Designing a minibinder against the TraI relaxase/helicase

The surface covered by the binder was a patch of strand, helix and loop on a conjugative transfer relaxase/helicase TraI domain-containing protein from Escherichia. The binder, a 65-residue miniprotein, approached it with a pair of strands and a helix.

Target sequence: VYTDDTGKWLASVAASESRKTAHDVLDVQQDVHATTAQNLWDSARALNQNALGRALLRETGLPDHSEARFISGSRKYPAPHVAWPAYDRNGRQQGIWLQEIRMDEEGRMQGLDEQGRWLGRDDAGVVVLQQSHNGVTLTASDPASALALARQHPESGVVLQQDTAPLPGWLLQKLTQGQTEMTPEAMKTE

Starting binder: MLGVRIERYDLGDKFHVFIHFDPKKKLSKEEIDEVVKIARQAAKEAQKIRRALIKLRKKRKKKKQ

Co-folded model of the target and the binder:
Amino acid sequence: VYTDDTGKWLASVAASESRKTAHDVLDVQQDVHATTAQNLWDSARALNQNALGRALLRETGLPDHSEARFISGSRKYPAPHVAWPAYDRNGRQQGIWLQEIRMDEEGRMQGLDEQGRWLGRDDAGVVVLQQSHNGVTLTASDPASALALARQHPESGVVLQQDTAPLPGWLLQKLTQGQTEMTPEAMKTE
Amino acid sequence: MLGVRIERYDLGDKFHVFIHFDPKKKLSKEEIDEVVKIARQAAKEAQKIRRALIKLRKKRKKKKQ
Repeated sequence: VYTDDTGKWLASVAASESRKTAHDVLDVQQDVHATTAQNLWDSARALNQNALGRALLRETGLPDHSEARFISGSRKYPAPHVAWPAYDRNGRQQGIWLQEIRMDEEGRMQGLDEQGRWLGRDDAGVVVLQQSHNGVTLTASDPASALALARQHPESGVVLQQDTAPLPGWLLQKLTQGQTEMTPEAMKTE
Repeated sequence: MLGVRIERYDLGDKFHVFIHFDPKKKLSKEEIDEVVKIARQAAKEAQKIRRALIKLRKKRKKKKQ
């Protein structure tokens, strides 16, 4: 018999599903943003495997940084872009930071959008522009300053970081993987 | 104030220096170069002291054996 008890049970289930659905929508929106960014990232190619990317490396003097990629364009974002993985505080890639490549009518590169655009989760705000070889990392919260630091200090790590919270351990490991100075072996000759 | 915050980390097998720049303080390239040089030199001297202390600790352990 389902008349009274069944009706109350169904109403309780519907109310519970409505509250769960509101939470799920907020989580799904952030997850959709992360998935969209990841799909675009997965379609991107290494800079050295693309003619525009190789030209960009030559003209900007950017160090060989394995994380940056090239995106040739899409229906939604038709211009070519440089893409950087954007990490959350736990070290998971949950976004990308995009710089549009400005092209003239003859297809020559005219410049990069230094301000850039963030895609992905709101908390994916850490970009490693450059690893450290010399045992120093420079950080800035605005993109133009971080890019200038990277051009001026090719041996130093450079991080674009939207907040000033203490740096997590995973970032230290990522920045220092190629470090050849300020190690016990390097210090023996000094 | 120069608008620079410096943090030093000892990772065991290496050490590292972070220099955080305030974008509102427009340091010249020459000023930034000097800050980097000073911070690196100070970190190297601190590490030399640390290595000397490790050697002293090892000598004390051998004496007990």

All structures were modelled, and every effect described here came from a computed assessment of the interface, with nothing measured. Each mutant was built on, and compared with, the best design so far, called the incumbent. Positions up to 65 below are the binder's, and higher numbers are the target's.

Mutant 1. H20N changed a histidine on the binder's second strand that hydrogen-bonded to target Thr139 and lay against Leu167. Here the mutation raised predicted binding, and the mutant became the incumbent. Asn20 rested against Thr139 and Thr164 without that hydrogen bond, while binder Tyr9 and His16 gained hydrogen bonds to the target backbone. The smaller side chain may have let the strands settle more favorably.

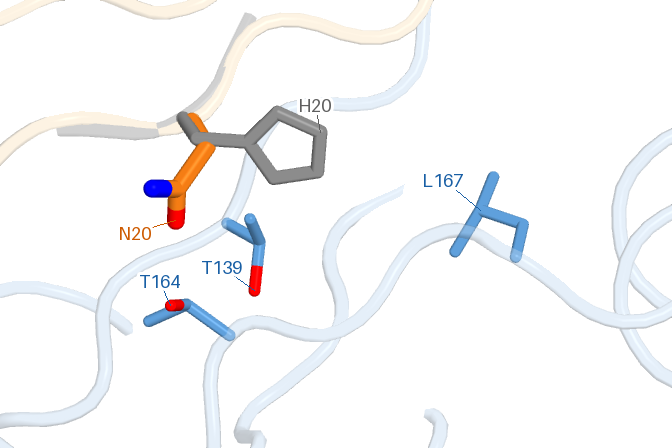
H20N beside Thr139, Thr164 and Leu167, with the old side chain in gray, the new one in orange and target residues in blue. Dashes in these pictures mark polar contacts in a single prediction; only those that persist from model to model count as bonds in the text.

Mutant 2. F21V replaced a second-strand phenylalanine that packed against target Leu138 and Leu149 and paired its backbone with Thr139. From what the model said, this likely diminished binding greatly. Val21 kept the backbone pairing and the Leu149 contact but lost Leu138, and the binder shifted on the target. Valine was probably too short to fill the space between the leucines.

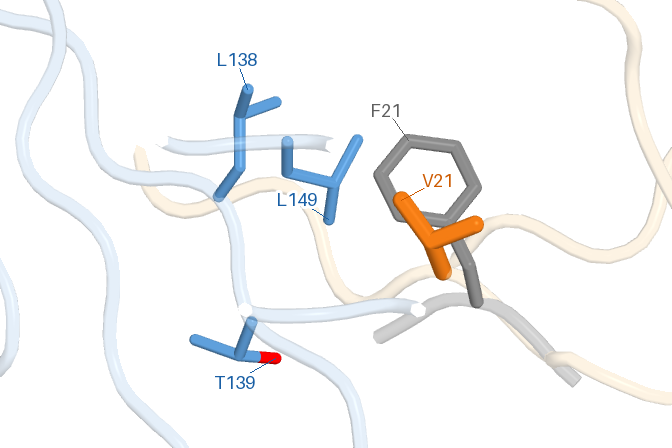
F21V with target Leu138, Thr139 and Leu149.

Mutant 3. Q47D, K48R and R51L altered the binder's helix, where Lys48 lay against target Met187, Gln47 grazed it and Arg51 grazed Pro184. With these introduced, the predicted affinity fell sharply. None of the new residues held a steady contact, and binder Leu11 and Lys14 lost interactions with Thr176. The loss could not be assigned to any one mutation.

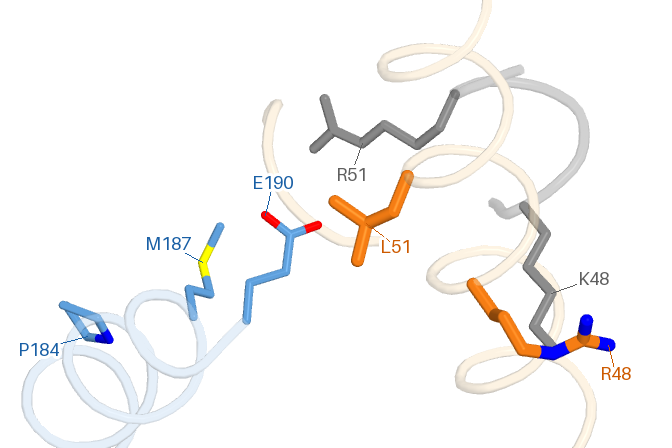
K48R and R51L with target Pro184, Met187 and Glu190.

Mutant 4. F21D put aspartate in place of the ring that touched target Leu138 and Leu149. In silico, this lowered affinity severely, and the model could no longer place the binder with confidence. Burying a carboxylate among leucines strips away its water without supplying a polar partner, which probably explained the result.

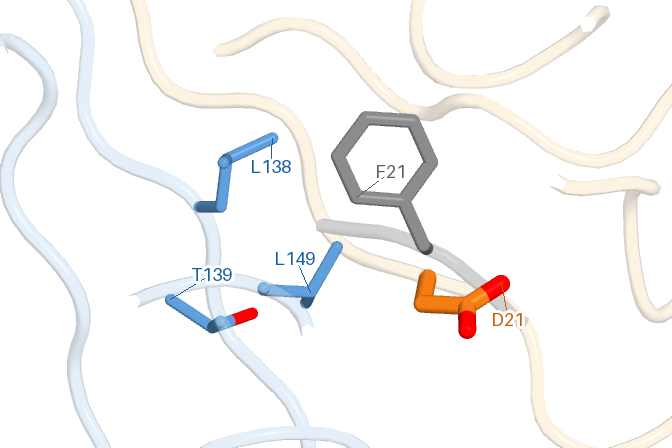
F21D with target Leu138, Thr139 and Leu149.

Mutant 5. R40A shortened a helix arginine that formed a salt bridge with target Glu181 and leaned on Val136 and Met182. Here the mutation greatly weakened predicted binding, and no reliable binding arrangement emerged. Arginine offers both a long nonpolar stem and a charged tip, and alanine presumably replaced neither.

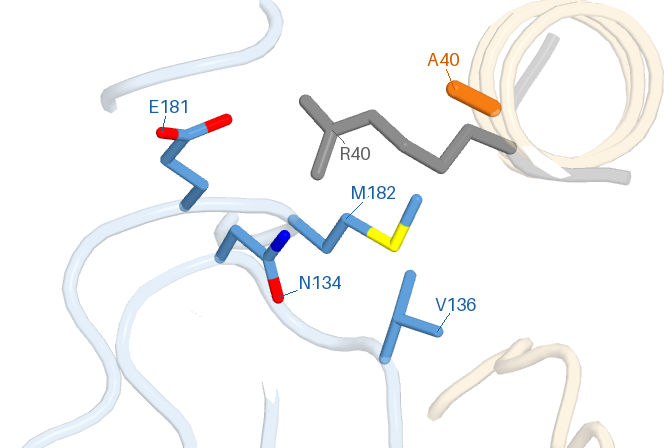
R40A, overlaid on the earlier design's pose, with target Asn134, Val136, Glu181 and Met182.

Mutant 6. F15P, H16L and F18V all fell on the second strand. The backbone of Phe15 had hydrogen-bonded to target Gln179 and Met182, His16 had bonded to Gly135, Thr137 and Gln179, and Phe18 had covered Thr137, Thr139 and Leu167. According to the model, the combination likely diminished binding. Pro15 only brushed the target, Leu16 packed without hydrogen bonds, and Val18 touched Leu167 alone. The lost hydrogen bonds were a plausible cause, though this mutant could not separate the mutations.

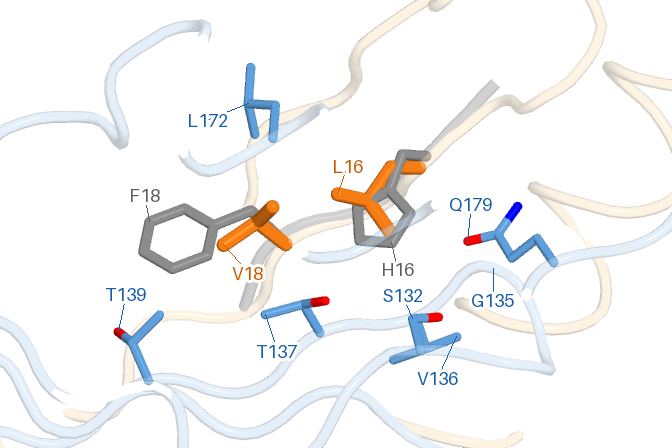
H16L and F18V with target residues including Gly135, Thr137, Thr139 and Gln179.

Mutant 7. F21L exchanged the ring between target Leu138 and Leu149 for a branched aliphatic group. With it introduced, the computed affinity fell, though less than with valine or aspartate. Leu21 retained the backbone pairing and reached Leu149 but missed Leu138. Hydrophobicity apparently was not enough, and the site also needed the reach of phenylalanine.

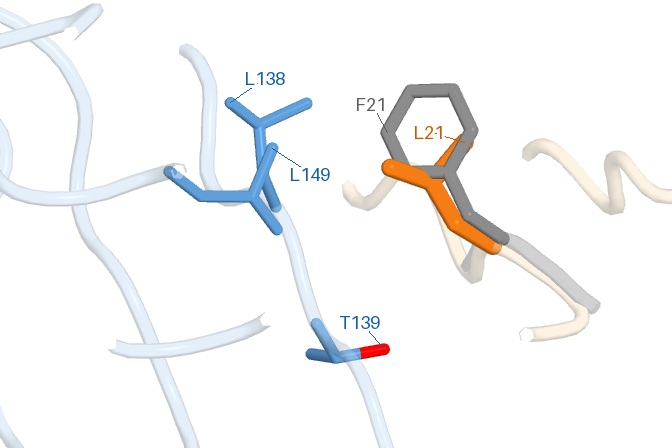
F21L with target Leu138, Thr139 and Leu149.

Mutant 8. D13T, I19V and R51Y changed the loop, second strand and helix, respectively. Asp13 had skimmed target Thr183 and Pro184, Ile19 had packed against Val136 and Leu138, and Arg51 had skimmed Pro184. In silico, the set lowered affinity markedly. Val19 kept its backbone pairing but lost Val136, Thr13 lay loosely by Glu181 and Met182, and Tyr51 gained a hydrogen bond to the Met182 backbone. Thinner packing at position 19 may have contributed, but it was never tested alone.

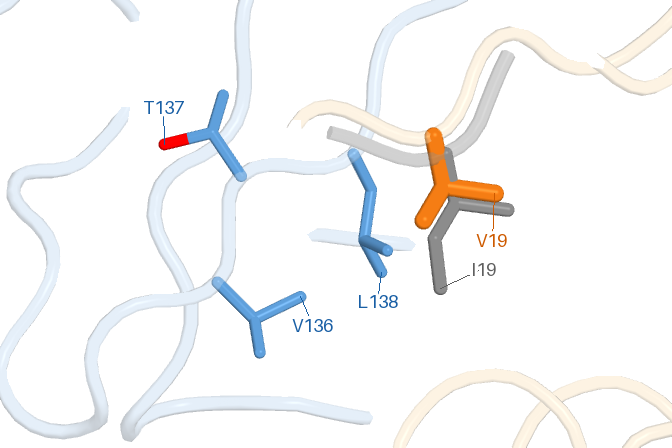
I19V with target Val136, Thr137 and Leu138.

Mutant 9. L11V, F18V and K48R changed first-strand Leu11, which touched target Thr176, second-strand Phe18, which touched Thr137, Thr139 and Leu167, and helix Lys48, which touched Met187. Here the mutations raised predicted binding, and all were carried forward in a new incumbent. Val11 nestled against Leu172, Gln173 and Thr176, and Arg48 formed a salt bridge with Glu190. Val18 kept only Leu167, while binder Asn20 gained a hydrogen bond to Thr139. No single mutation could be credited, and both F18V and K48R had appeared in weaker combinations.

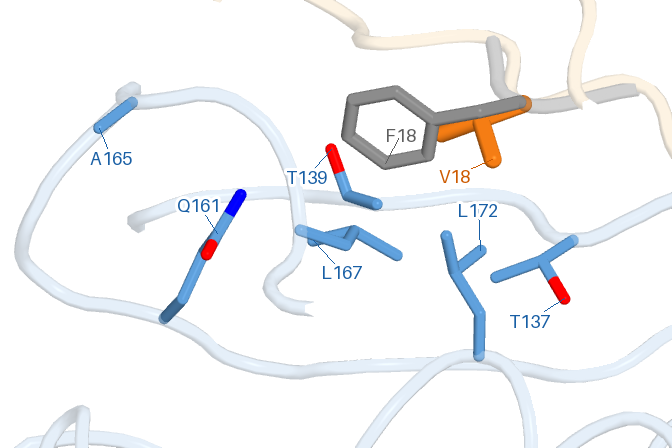
F18V with target residues including Thr137, Thr139, Leu167 and Leu172.

Mutant 10. H16L, now alone, replaced the histidine that hydrogen-bonded to target Thr137, Gln179 and the Gly135 backbone. From what the model said, it likely diminished binding. Leu16 preserved the packing against Gly135, Val136, Thr137 and Thr176 but made none of those bonds. This suggested that the polar ring contributed more than bulk.

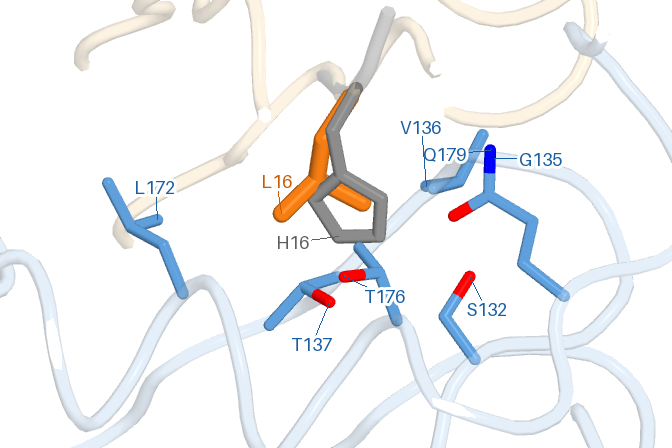
H16L with target residues including Gly135, Thr137, Thr176 and Gln179.

Mutant 11. F15P, also alone, replaced a residue whose backbone bonded to target Gln179 and Met182 and whose ring lay on Met182 and Met187. With proline introduced, the predicted affinity dropped steeply. Pro15 merely grazed Gly135, and the binder moved. Proline lacks an amide hydrogen and fits strands poorly, so it probably disrupted the backbone pairing. The contacts did not explain why mutant 6, which included it, had suffered less.

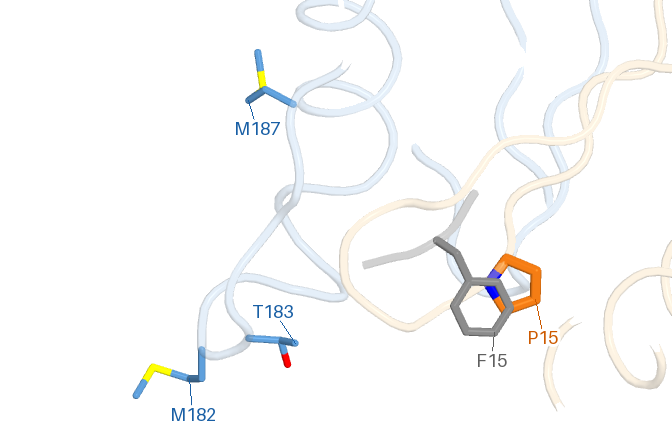
F15P with target Met182, Thr183 and Met187.

Mutant 12. M1G removed the side chain of the binder's first residue, which had no lasting contact with the target. In silico, affinity was essentially unaltered, and the incumbent stayed. Gly1 was equally uninvolved, as suited a terminus outside the interface.

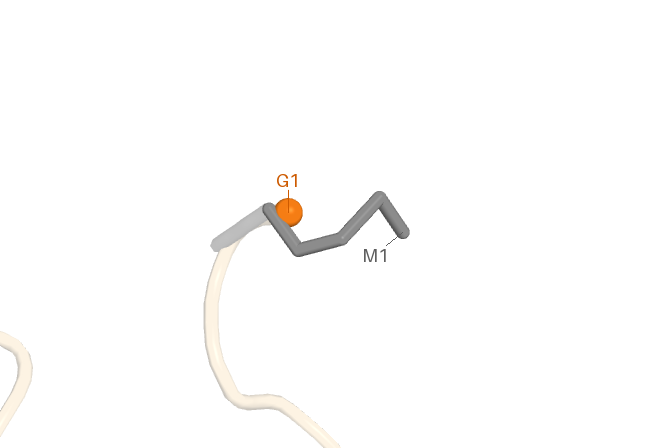
M1G, with no target residue near enough to be drawn.

Mutant 13. D13R reversed the charge of a loop residue that rested on target Pro184. Here the mutation lowered predicted binding substantially. Arg13 lay against Glu181 instead, while binder Phe15 lost its backbone bond to Met182 and Arg40 lost its bond to Asn134. Although arginine might seem to suit a nearby glutamate, the long side chain seemingly disturbed the neighboring interactions.

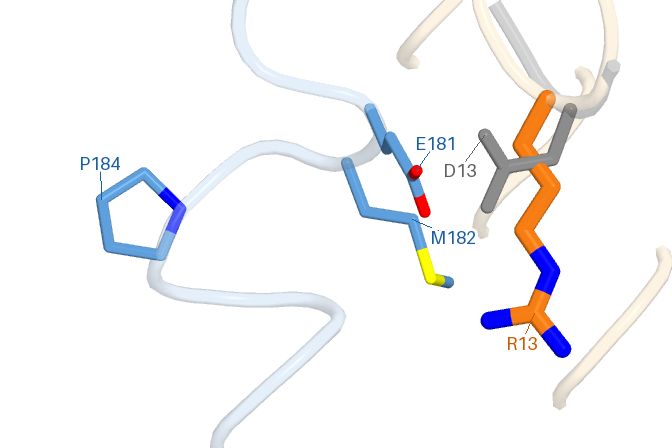
D13R with target Glu181, Met182 and Pro184.

Mutant 14. D13N, F15L and K29A changed Asp13 beside target Pro184, Phe15 on Met182 and Met187, and helix Lys29 against Gln152. By the model's account, they likely had little net effect on binding, and the incumbent was retained. Asn13 and Leu15 reproduced the old contacts, and the Ala29 backbone bonded to Gln152, although binder Asp33 lost its hydrogen bond to His153. Unless opposing effects cancelled, neither the charge at 13 nor the aromatic ring at 15 was essential.

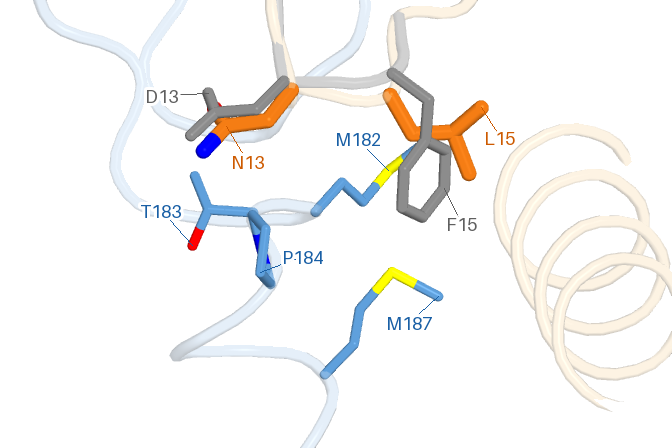
F15L and D13N with target Met182, Thr183, Pro184 and Met187.

Mutant 15. H16L, F21L and R51L replaced the histidine bonded to target Gly135, Thr137 and Gln179, the phenylalanine against Leu138 and Leu149, and an arginine just reaching Met187. With these introduced, the modelled affinity fell. Leu51 gained packing on Pro184 and Met187, but Leu16 made no hydrogen bonds and Leu21 again missed Leu138. H16L and F21L had each been unfavorable alone and probably outweighed any benefit from the helix.

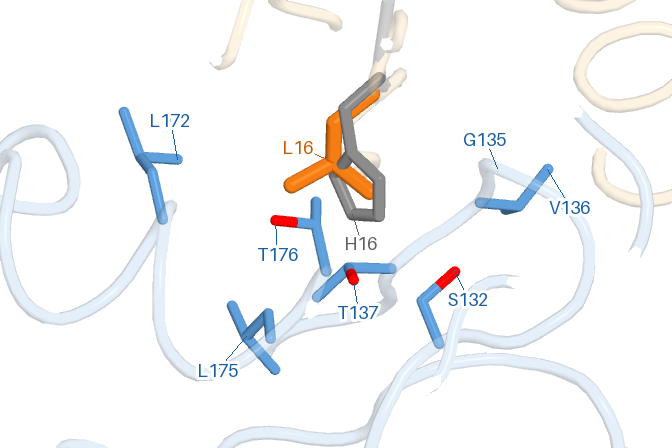
H16L with target residues including Gly135, Val136, Thr137 and Thr176.

The best design overall was mutant 9, carrying L11V, F18V, H20N and K48R. Its interface was modelled with confidence, and it was predicted to bind far better than the starting design.

Final binder: MLGVRIERYDVGDKFHVVINFDPKKKLSKEEIDEVVKIARQAAKEAQRIRRALIKLRKKRKKKKQ

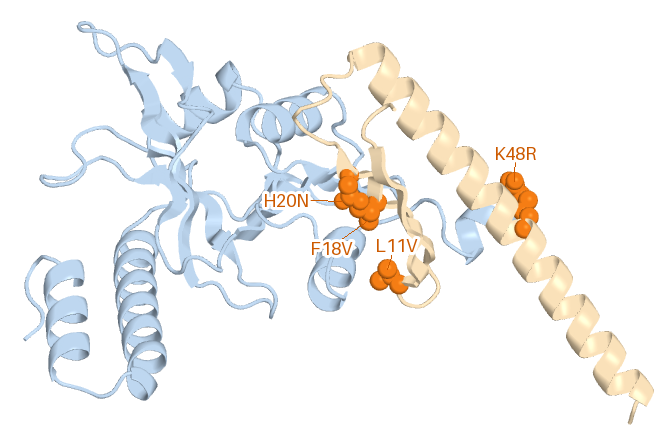
The whole final complex, with the target in pale blue, the binder in pale orange and side chains that differ from the start as orange spheres.

For this target, the predictions favored a binder strand whose backbone paired with Gly135, Thr137 and Thr139 through positions 17, 19 and 21, and with Gln179 and Met182 through position 15. Among the side chains tried, they favored phenylalanine at 21 to span Leu138 and Leu149, hydrogen-bonding histidine at 16, arginine at 40 facing Glu181, and the compact asparagine at 20. Position 15 appeared to accept phenylalanine or leucine against the methionines, and position 13 aspartate or asparagine beside Pro184. Val11, Val18 and Arg48 were supported only as a group, and the case for keeping Ile19 was indirect. The changes to avoid were a smaller or charged residue at 21, proline at 15, leucine at 16, arginine at 13 and truncation of Arg40.